The target is interleukin-4 from an even-toed ungulate: MGLTSQLIPTLVCLLACTSNFVHGHKCDITLQEIIKTLNILTARKNSCMELPVTDVFAAPENTTEKETFCRASTVLRHIYRHHTCMKSLLSGLDRNLSSMANMTCSVHEAKKSTLKDFLERLKTIMKEKYSKC

The starting design is a 63-residue minibinder: SEREEFIRKHRTLASIHQTMKALGMEGTLAYDRLQSFLLRALHAIKHRFGDSEEIRQLIIRIA

The predicted pose of the binder on its target:
């Protein structure tokens, strides 16, 4: 019985190997890394999660996908440039968001939220995008 | 059907993955490897058999 439990890992590996068309833009490894970083950030119990941030996603807007990444990057960059908490995680997240954005954008006045609420909203947005690729 | 069997098997693995999270295994190598495997497999199933709301919700849950 013990060796028959290898069928599931083997079948799953074969399925992954037969899927040689993983070059789709929306299944990018970068988006997966963004979500992983957000999961790590939001799982932490850290007082800087109470920092006020400009929540560019608090109000619904018709924005392009690239604009979404650009605005998120701009908000996060301001945070880690003025605060040292979680700087390595936030700067890594910004780097990935910037690469997906590949543009510049302005962040206008918006409602303030906590960093935690902003990151949770961003995570929801990123997971929805990832599920559609 | 082949599609239903694949979904059932991956639903089972997703349940195991969620149990591992509940046991405090988030961040372990075993947890991360199962997560990566499930996400790759679910996207491959979506491409081969077409998109569905069930597949999308499984991806969201696992991610």
């Amino acid at each position: 019985m013990g060796l028959t439990s290898q069928l599931i890992p083997t079948l799953v590996c074969l399925l992954a190997c037969t899927s040689n068309f993983v070059h789709g833009h929306k299944c990018d490894i970068t988006l997966q890394e963004i979500i992983k970083t957000l999961n790590i950030l939001t799982a932490r119990k850290n007082s800087c999660m109470e920092l006020p941030v400009t929540d560019v996603f608090a109000a619904p807007e018709n924005t392009t996908e690239k604009e979404t990444f650009c605005r998120a990057s701009t908000v996060l960059r301001h945070i880690y440039r003025h605060h040292t908490c979680m700087k390595s995680l936030l700067s890594g997240l910004d780097r990935n968001l910037s690469s997906m954005a590949n543009m510049t954008c302005s962040v206008h006045e918006a409602k303030k939220s906590t960093l935690k609420d902003f990151l949770e909203r961003l995570k929801t947005i990123m997971k929805e995008k990832y599920s559609k690729c | 059907s082949e599609r239903e069997e694949f979904i059932r098997k991956h639903r089972t693995l997703a349940s195991i993955h969620q149990t591992m999270k509940a046991l405090g295994m988030e961040g372990t190598l075993a947890y991360d490897r199962l997560q990566s495997f499930l996400l790759r497999a679910l996207h491959a199933i979506k491409h081969r058999f077409g998109d569905s709301e069930e597949i999308r919700q499984l991806i969201i849950r696992i991610a």

The site initially centres on the target's C-terminal end, from Lys127 to Cys133, with nearby Gln32, Ile35 and Asn39. The binder meets it with its second and third helices and its last residue. Every structure and outcome here is a computed estimate, and nothing has been measured. Each mutant is built on and compared with the incumbent, the best design so far.

## Mutant 1

What happens on changing binder phenylalanine 6 to alanine and alanine 63 to aspartate?

Predicted affinity falls sharply, and no reliable binding arrangement emerges. Binder Phe6 has no stable target contact to lose, whereas Ala63 lies against target Ile35, Lys127 and Tyr130, its backbone hydrogen-bonded to Asn39. A carboxylate may suit that partly greasy niche poorly.

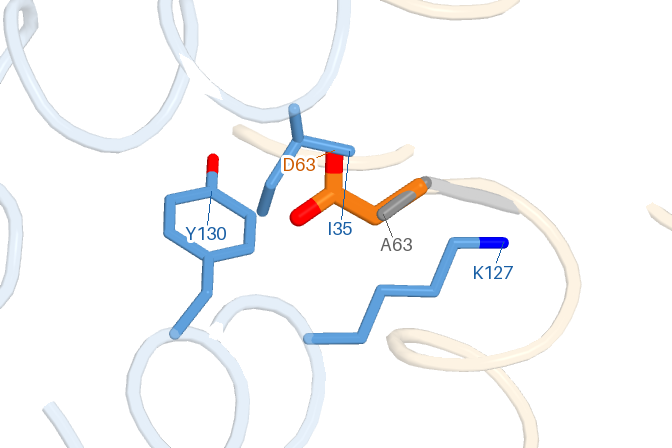
Alanine 63 to aspartate, overlaid on the earlier pose near target Ile35, Lys127 and Tyr130, with the old side chain gray, the new one orange and target residues blue. Here and below, any dashes link polar atoms that lie close in one sampled model; the text goes by what most predictions agree on, which may be fewer bonds.

## Mutant 2

How does the binder fare with lysine 9 to alanine and histidine 43 to phenylalanine?

The modelled interface improves, and this mutant becomes the incumbent. Binder Phe43 keeps histidine's partners, target Tyr130 and Cys133, with a less polar ring. The binder also shifts: Ala9 meets target Leu7 and Leu11, which lysine did not, Phe6 reaches target Thr10 and Leu14, and Leu13 reaches target Leu11. Trading a long, charged side chain for a methyl group plausibly lets the first helix approach these leucines, though either substitution may contribute.

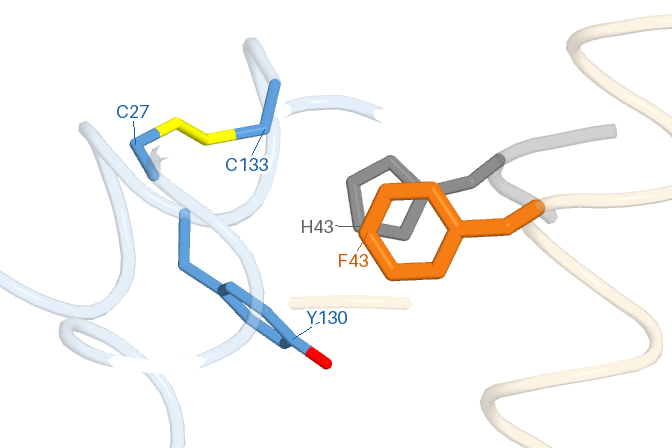
Histidine 43 to phenylalanine, with target Cys27, Tyr130 and Cys133.

## Mutant 3

What follows from phenylalanine 6 to alanine, arginine 33 to alanine and isoleucine 45 to leucine?

Predicted binding is reduced. Binder Ala6 loses the ring's hold on target Thr10 and Leu14, and Leu45 loses isoleucine's contact with that same leucine. Position 33 has no lasting contact either way. The binder moves, and although its Phe37 picks up target Leu14, the first helix loses further hydrophobic contacts.

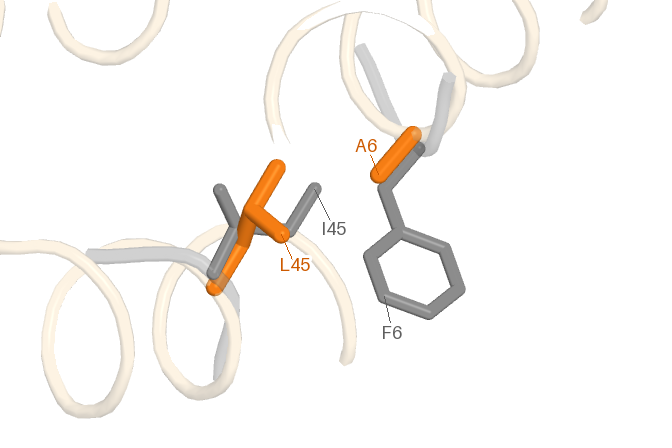
Phenylalanine 6 to alanine and isoleucine 45 to leucine, with the old binder overlaid on the new pose and no target residue near enough to draw.

## Mutant 4

What is the effect of arginine 56 to phenylalanine with isoleucine 59 to glutamate?

The pair is predicted to be very harmful, leaving no dependable pose. In the incumbent, both binder residues touch target Ser131, and Ile59 also rests on Tyr130. Glutamate probably puts a charge where a hydrocarbon surface fits, while phenylalanine lacks arginine's flexibility and polar tip.

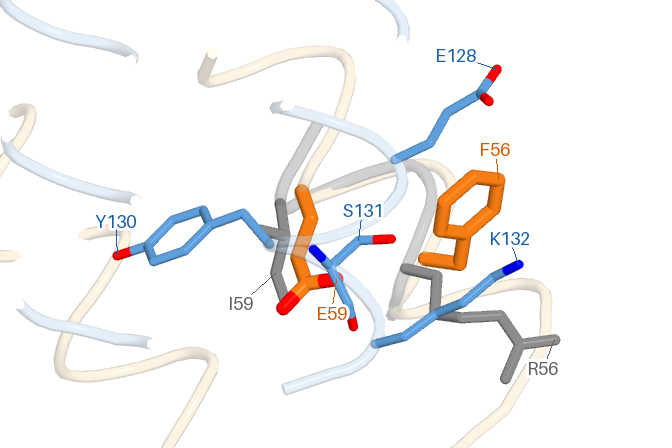
Isoleucine 59 to glutamate and arginine 56 to phenylalanine, overlaid on the earlier pose near target Glu128, Tyr130, Ser131 and Lys132.

## Mutant 5

Where do alanine 44 to leucine and alanine 63 to tryptophan lead?

This mutant is expected to be a weaker binder. Its Trp63 keeps alanine's contacts and adds target Gln32, Ile35 and Lys36. However, binder Leu44 moves from target Leu14 to Leu15, while Ile45 and Leu13 lose target Leu14 and Leu11, respectively. Extra bulk at 44 may disturb a close fit by more than the tryptophan can repay.

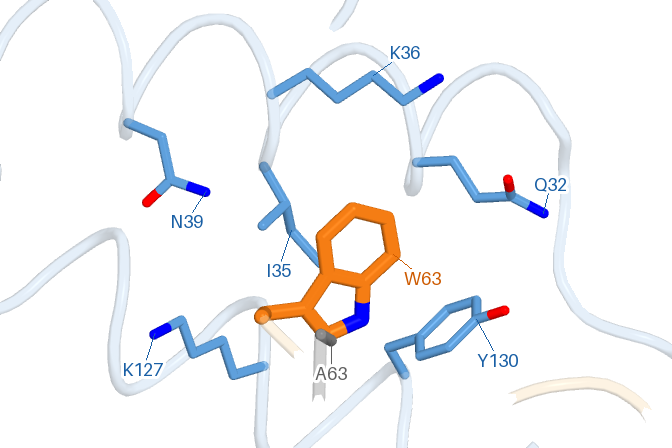
Alanine 63 to tryptophan, with target Gln32, Ile35, Lys36, Asn39, Lys127 and Tyr130.

## Mutant 6

What about leucine 29 to glutamate, isoleucine 45 to leucine and histidine 47 to lysine?

Predicted affinity falls. Binder Leu45 again misses target Leu14, suggesting that side-chain shape matters here. Binder His47 lies against target Phe21, but the ringless lysine only grazes target Gly24. Position 29 stays off the interface, and the pose changes at the expense of first-helix contacts.

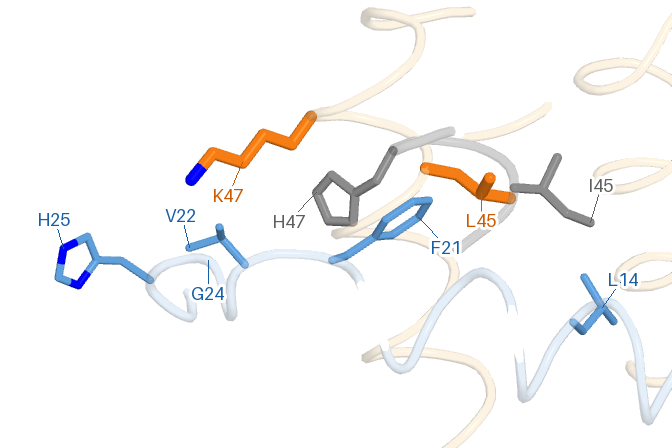
Histidine 47 to lysine and isoleucine 45 to leucine, with target Leu14, Phe21, Val22, Gly24 and His25.

## Mutant 7

What comes of leucine 13 to phenylalanine and leucine 39 to phenylalanine?

The modelled interface deteriorates. Binder Phe39 keeps target Tyr130 and adds Gln32, but Phe13 loses leucine's contact with target Leu11. As the binder shifts, its Phe6, Ala9 and Phe37 also shed contacts, so one or both rings may be too bulky for the existing fit.

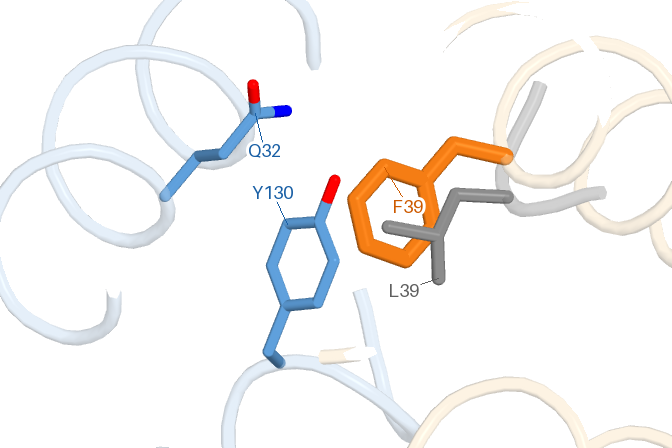
Leucine 39 to phenylalanine, with target Gln32 and Tyr130.

## Mutant 8

How do phenylalanine 6 to leucine and leucine 39 to asparagine affect the design?

Together they are predicted to be harmful. Binder Leu6 only brushes target Thr10 and Leu14, presumably lacking the ring's reach. Polar Asn39 on the binder makes only faint contact with target Tyr130, and the backbone hydrogen bond from binder Ala63 to the target's own Asn39 disappears.

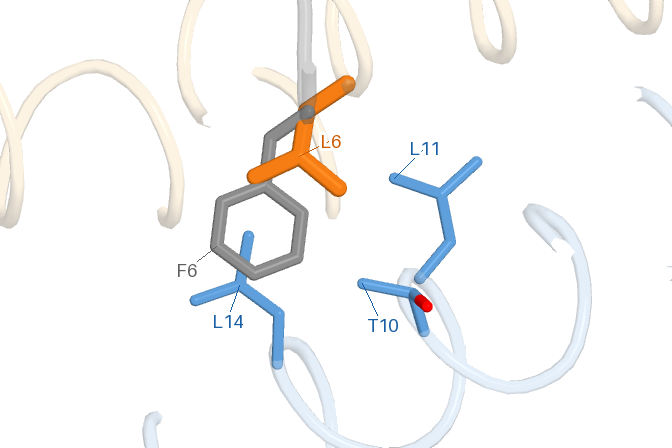
Phenylalanine 6 to leucine, with target Thr10, Leu11 and Leu14.

## Mutant 9

What results from phenylalanine 6 to tyrosine, phenylalanine 37 to methionine and alanine 44 to aspartate?

Predicted binding is reduced. The binder repositions, and none of the new residues holds a target contact. Previously, binder Phe6 covered target Thr10 and Leu14, Phe37 covered Leu11, Val12 and Leu15, and Ala44 touched Leu14. A hydroxyl, a floppier chain and a charge may each suit this oily surface less well.

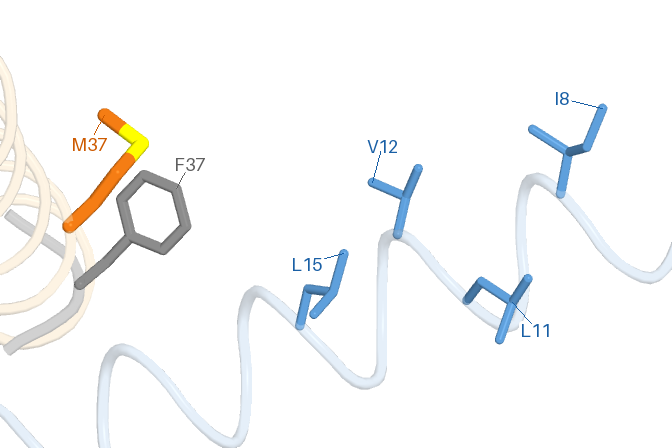
Phenylalanine 37 to methionine, with target Ile8, Leu11, Val12 and Leu15.

## Mutant 10

What do phenylalanine 37 to tyrosine, alanine 44 to glutamate and alanine 63 to glycine do?

Predicted affinity falls steeply, with no trustworthy placement on the target. Binder positions 37 and 44 face target leucines in the incumbent, where burying a hydroxyl or carboxylate is likely costly. Glycine also removes the binder methyl group beside target Lys127 and Tyr130.

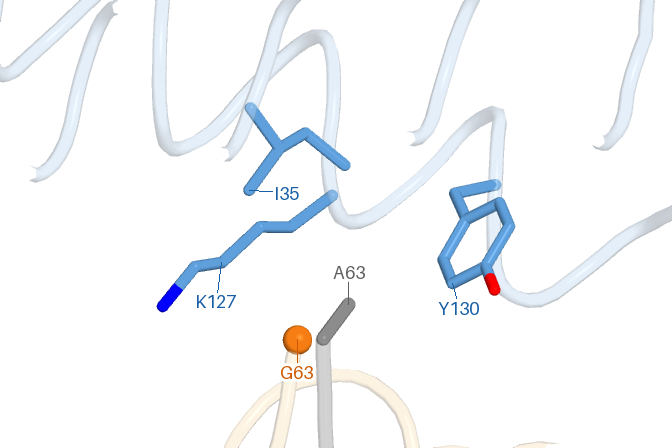
Alanine 63 to glycine, with target Ile35, Lys127 and Tyr130.

## Mutant 11

How does the design respond to arginine 40 to lysine, leucine 42 to glycine and arginine 61 to glutamate?

Predicted affinity rises, making this the new incumbent. Binder Lys40 only skims target Leu15 and Val22, where arginine rested against Leu15, and positions 42 and 61 have no stable contacts before or after. Binder Arg56 gains target Lys132, while Phe37 loses target Val12. These modest changes do not clearly explain the gain.

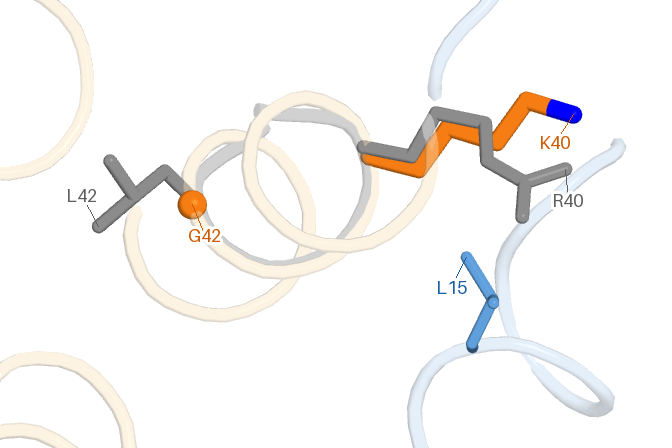
Arginine 40 to lysine and leucine 42 to glycine, with target Leu15.

## Mutant 12

What happens with alanine 9 to leucine, leucine 39 to asparagine and lysine 46 to glutamate?

A much weaker binder is expected, and its pose cannot be placed reliably. Binder Lys46 hydrogen-bonds to the backbone of target Ser131, Lys132 and Cys133. Glutamate cannot donate such bonds and may be repelled by the target's terminal carboxylate. Binder Leu9 could also crowd target Leu7 and Leu11, while position 39 has only light contacts to lose.

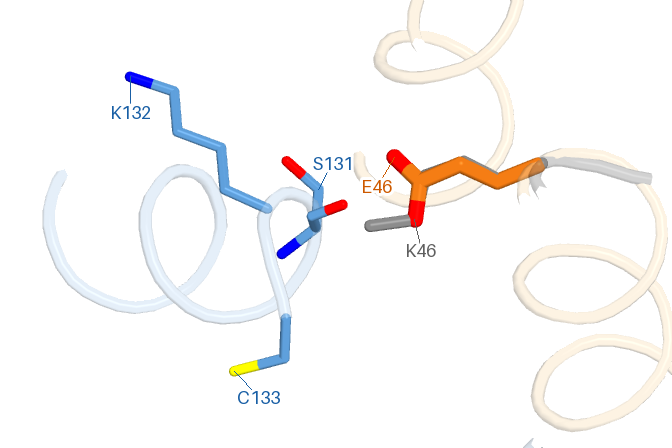
Lysine 46 to glutamate, overlaid on the earlier pose near target Ser131, Lys132 and Cys133.

## Mutant 13

What is the outcome of leucine 39 to valine and isoleucine 45 to valine?

The modelled interface deteriorates greatly. Yet binder Val39 sits against target Tyr130 and Val45 retains target Leu14. Binder Lys46 loses its hydrogen bond to target Cys133, while Ile60 gains a backbone bond to target Lys127. The contacts do not account for so large a drop.

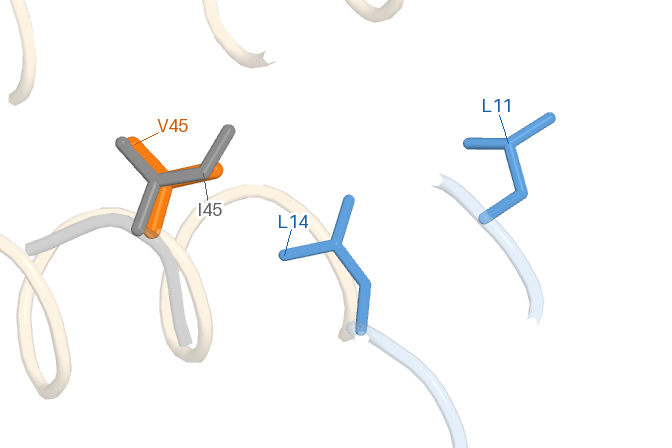
Isoleucine 45 to valine, with target Leu11 and Leu14.

## Mutant 14

How do phenylalanine 6 to lysine, alanine 9 to lysine and lysine 40 to arginine play out?

Predicted binding is greatly reduced. Binder Arg40 regains target Leu15, but neither new lysine keeps its predecessor's contacts with target Leu7, Thr10, Leu11 or Leu14. The pose moves, and binder Leu13 and Ala44 lose their leucine partners too. Charges probably keep the first helix off this hydrophobic patch.

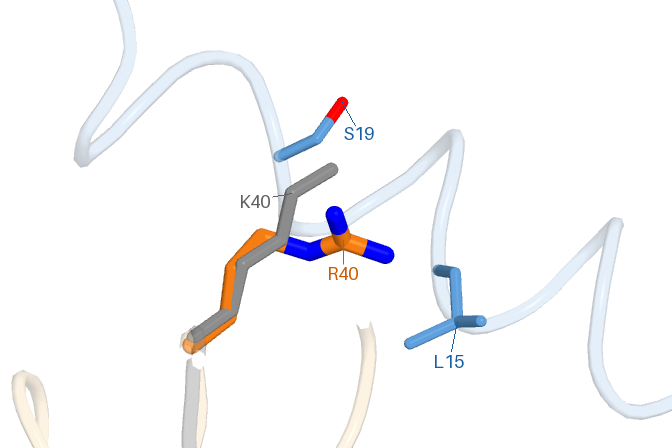
Lysine 40 to arginine near target Leu15 and Ser19, with the old binder overlaid on the new pose.

## Mutant 15

What follows from threonine 12 to lysine and phenylalanine 43 to isoleucine?

These substitutions are predicted to be very harmful together. Binder position 12 swaps target Leu3 for Leu7. Binder Phe43 spans target Val22, Tyr130 and Cys133, whereas isoleucine touches only His25. Binder Lys46 also loses its bond to target Lys132, and Ala63 leaves target Tyr130, suggesting that a flat ring at 43 helps seat the target's tail.

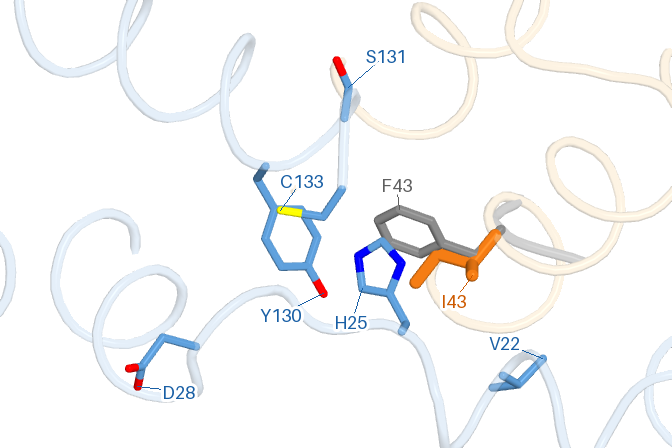
Phenylalanine 43 to isoleucine, with target Val22, His25, Asp28, Tyr130, Ser131 and Cys133.

## Mutant 16

What comes of glutamine 35 to arginine, lysine 40 to arginine and phenylalanine 43 to histidine?

Predicted affinity falls. Binder Arg35 adds a hydrogen bond to the backbone of target Gln32, and binder Asp32 forms a salt bridge with target Lys36. However, binder Arg40 holds no contact, His43 keeps target Tyr130 and Cys133 but loses Val22, and Lys46 loses its bond to target Lys132. The polar gains apparently fail to offset these losses.

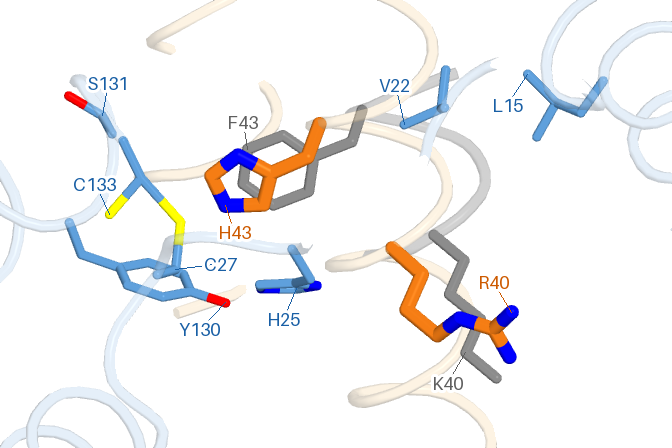
Phenylalanine 43 to histidine and lysine 40 to arginine, with target Leu15, Val22, His25, Cys27, Tyr130, Ser131 and Cys133.

## Mutant 17

What is the effect of alanine 41 to lysine, arginine 48 to leucine and alanine 63 to serine?

The modelled interface deteriorates badly. Binder Ala41 and Arg48 lie lightly against the target's leucine patch; their replacements both meet target Val12, and Leu48 also meets Leu15. The binder slides, its Phe6 trading target Thr10 and Leu14 for Ile8, Pro9 and Val12, perhaps because lysine cannot fit where alanine did. Binder Ser63 keeps target Tyr130 but loses Lys127.

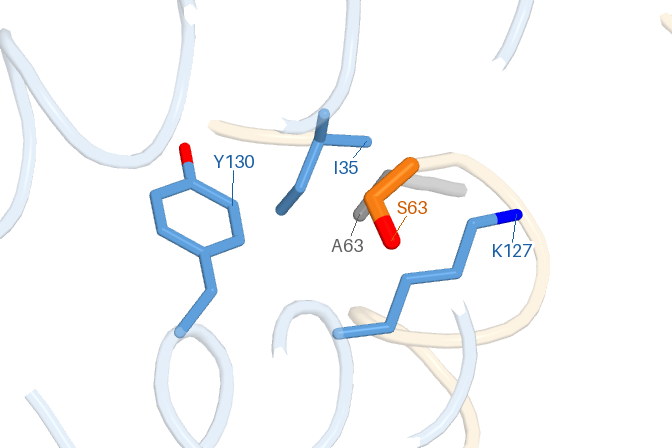
Alanine 63 to serine, with target Ile35, Lys127 and Tyr130.

## The resulting design

Mutant 11 is best overall, with a confidently modelled interface and far better predicted binding than the start. It carries lysine 9 to alanine, arginine 40 to lysine, leucine 42 to glycine, histidine 43 to phenylalanine and arginine 61 to glutamate.

Its sequence is: SEREEFIRAHRTLASIHQTMKALGMEGTLAYDRLQSFLLKAGFAIKHRFGDSEEIRQLIIEIA

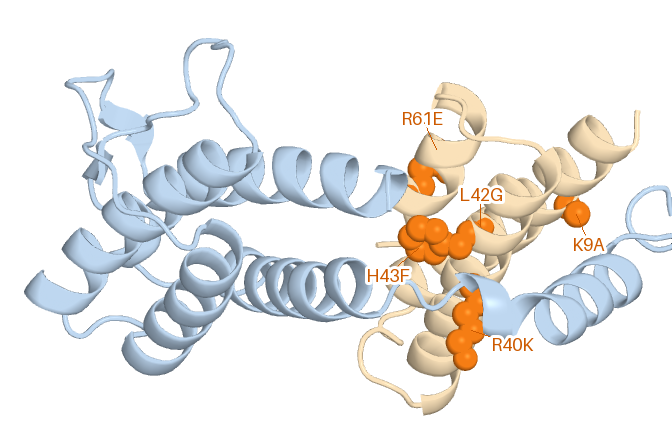
The whole final complex, with the target pale blue, the binder pale orange and side chains that differ from the start as orange spheres.

## What the target wants

No substitution is tested alone, so preferences at individual positions are inferences.

Against the target's N-terminal helix, especially Leu7, Leu11, Leu14 and Leu15, the predictions favor a closely fitted hydrophobic face: binder phenylalanines at 6 and 37, alanines at 9, 41 and 44, leucine at 13 and isoleucine at 45, with His47 against target Phe21. This stretch lies in interleukin-4's signal peptide, so the mature protein would not offer it.

At the target's C-terminal end, the predictions favor binder Phe43 against target Val22, Tyr130 and Cys133, and binder Lys46 donating hydrogen bonds to the tail's backbone. Binder Arg56, Ile59, Ile60 and Ala63 supply the remaining packing along target Lys127 to Lys132.

They disfavor charges on either hydrophobic surface, bulk in place of the close-fitting alanines, and loss of the ring at 43 or the positive charge at 46. Added contacts at the edge are not expected to make up for disturbing these two patches.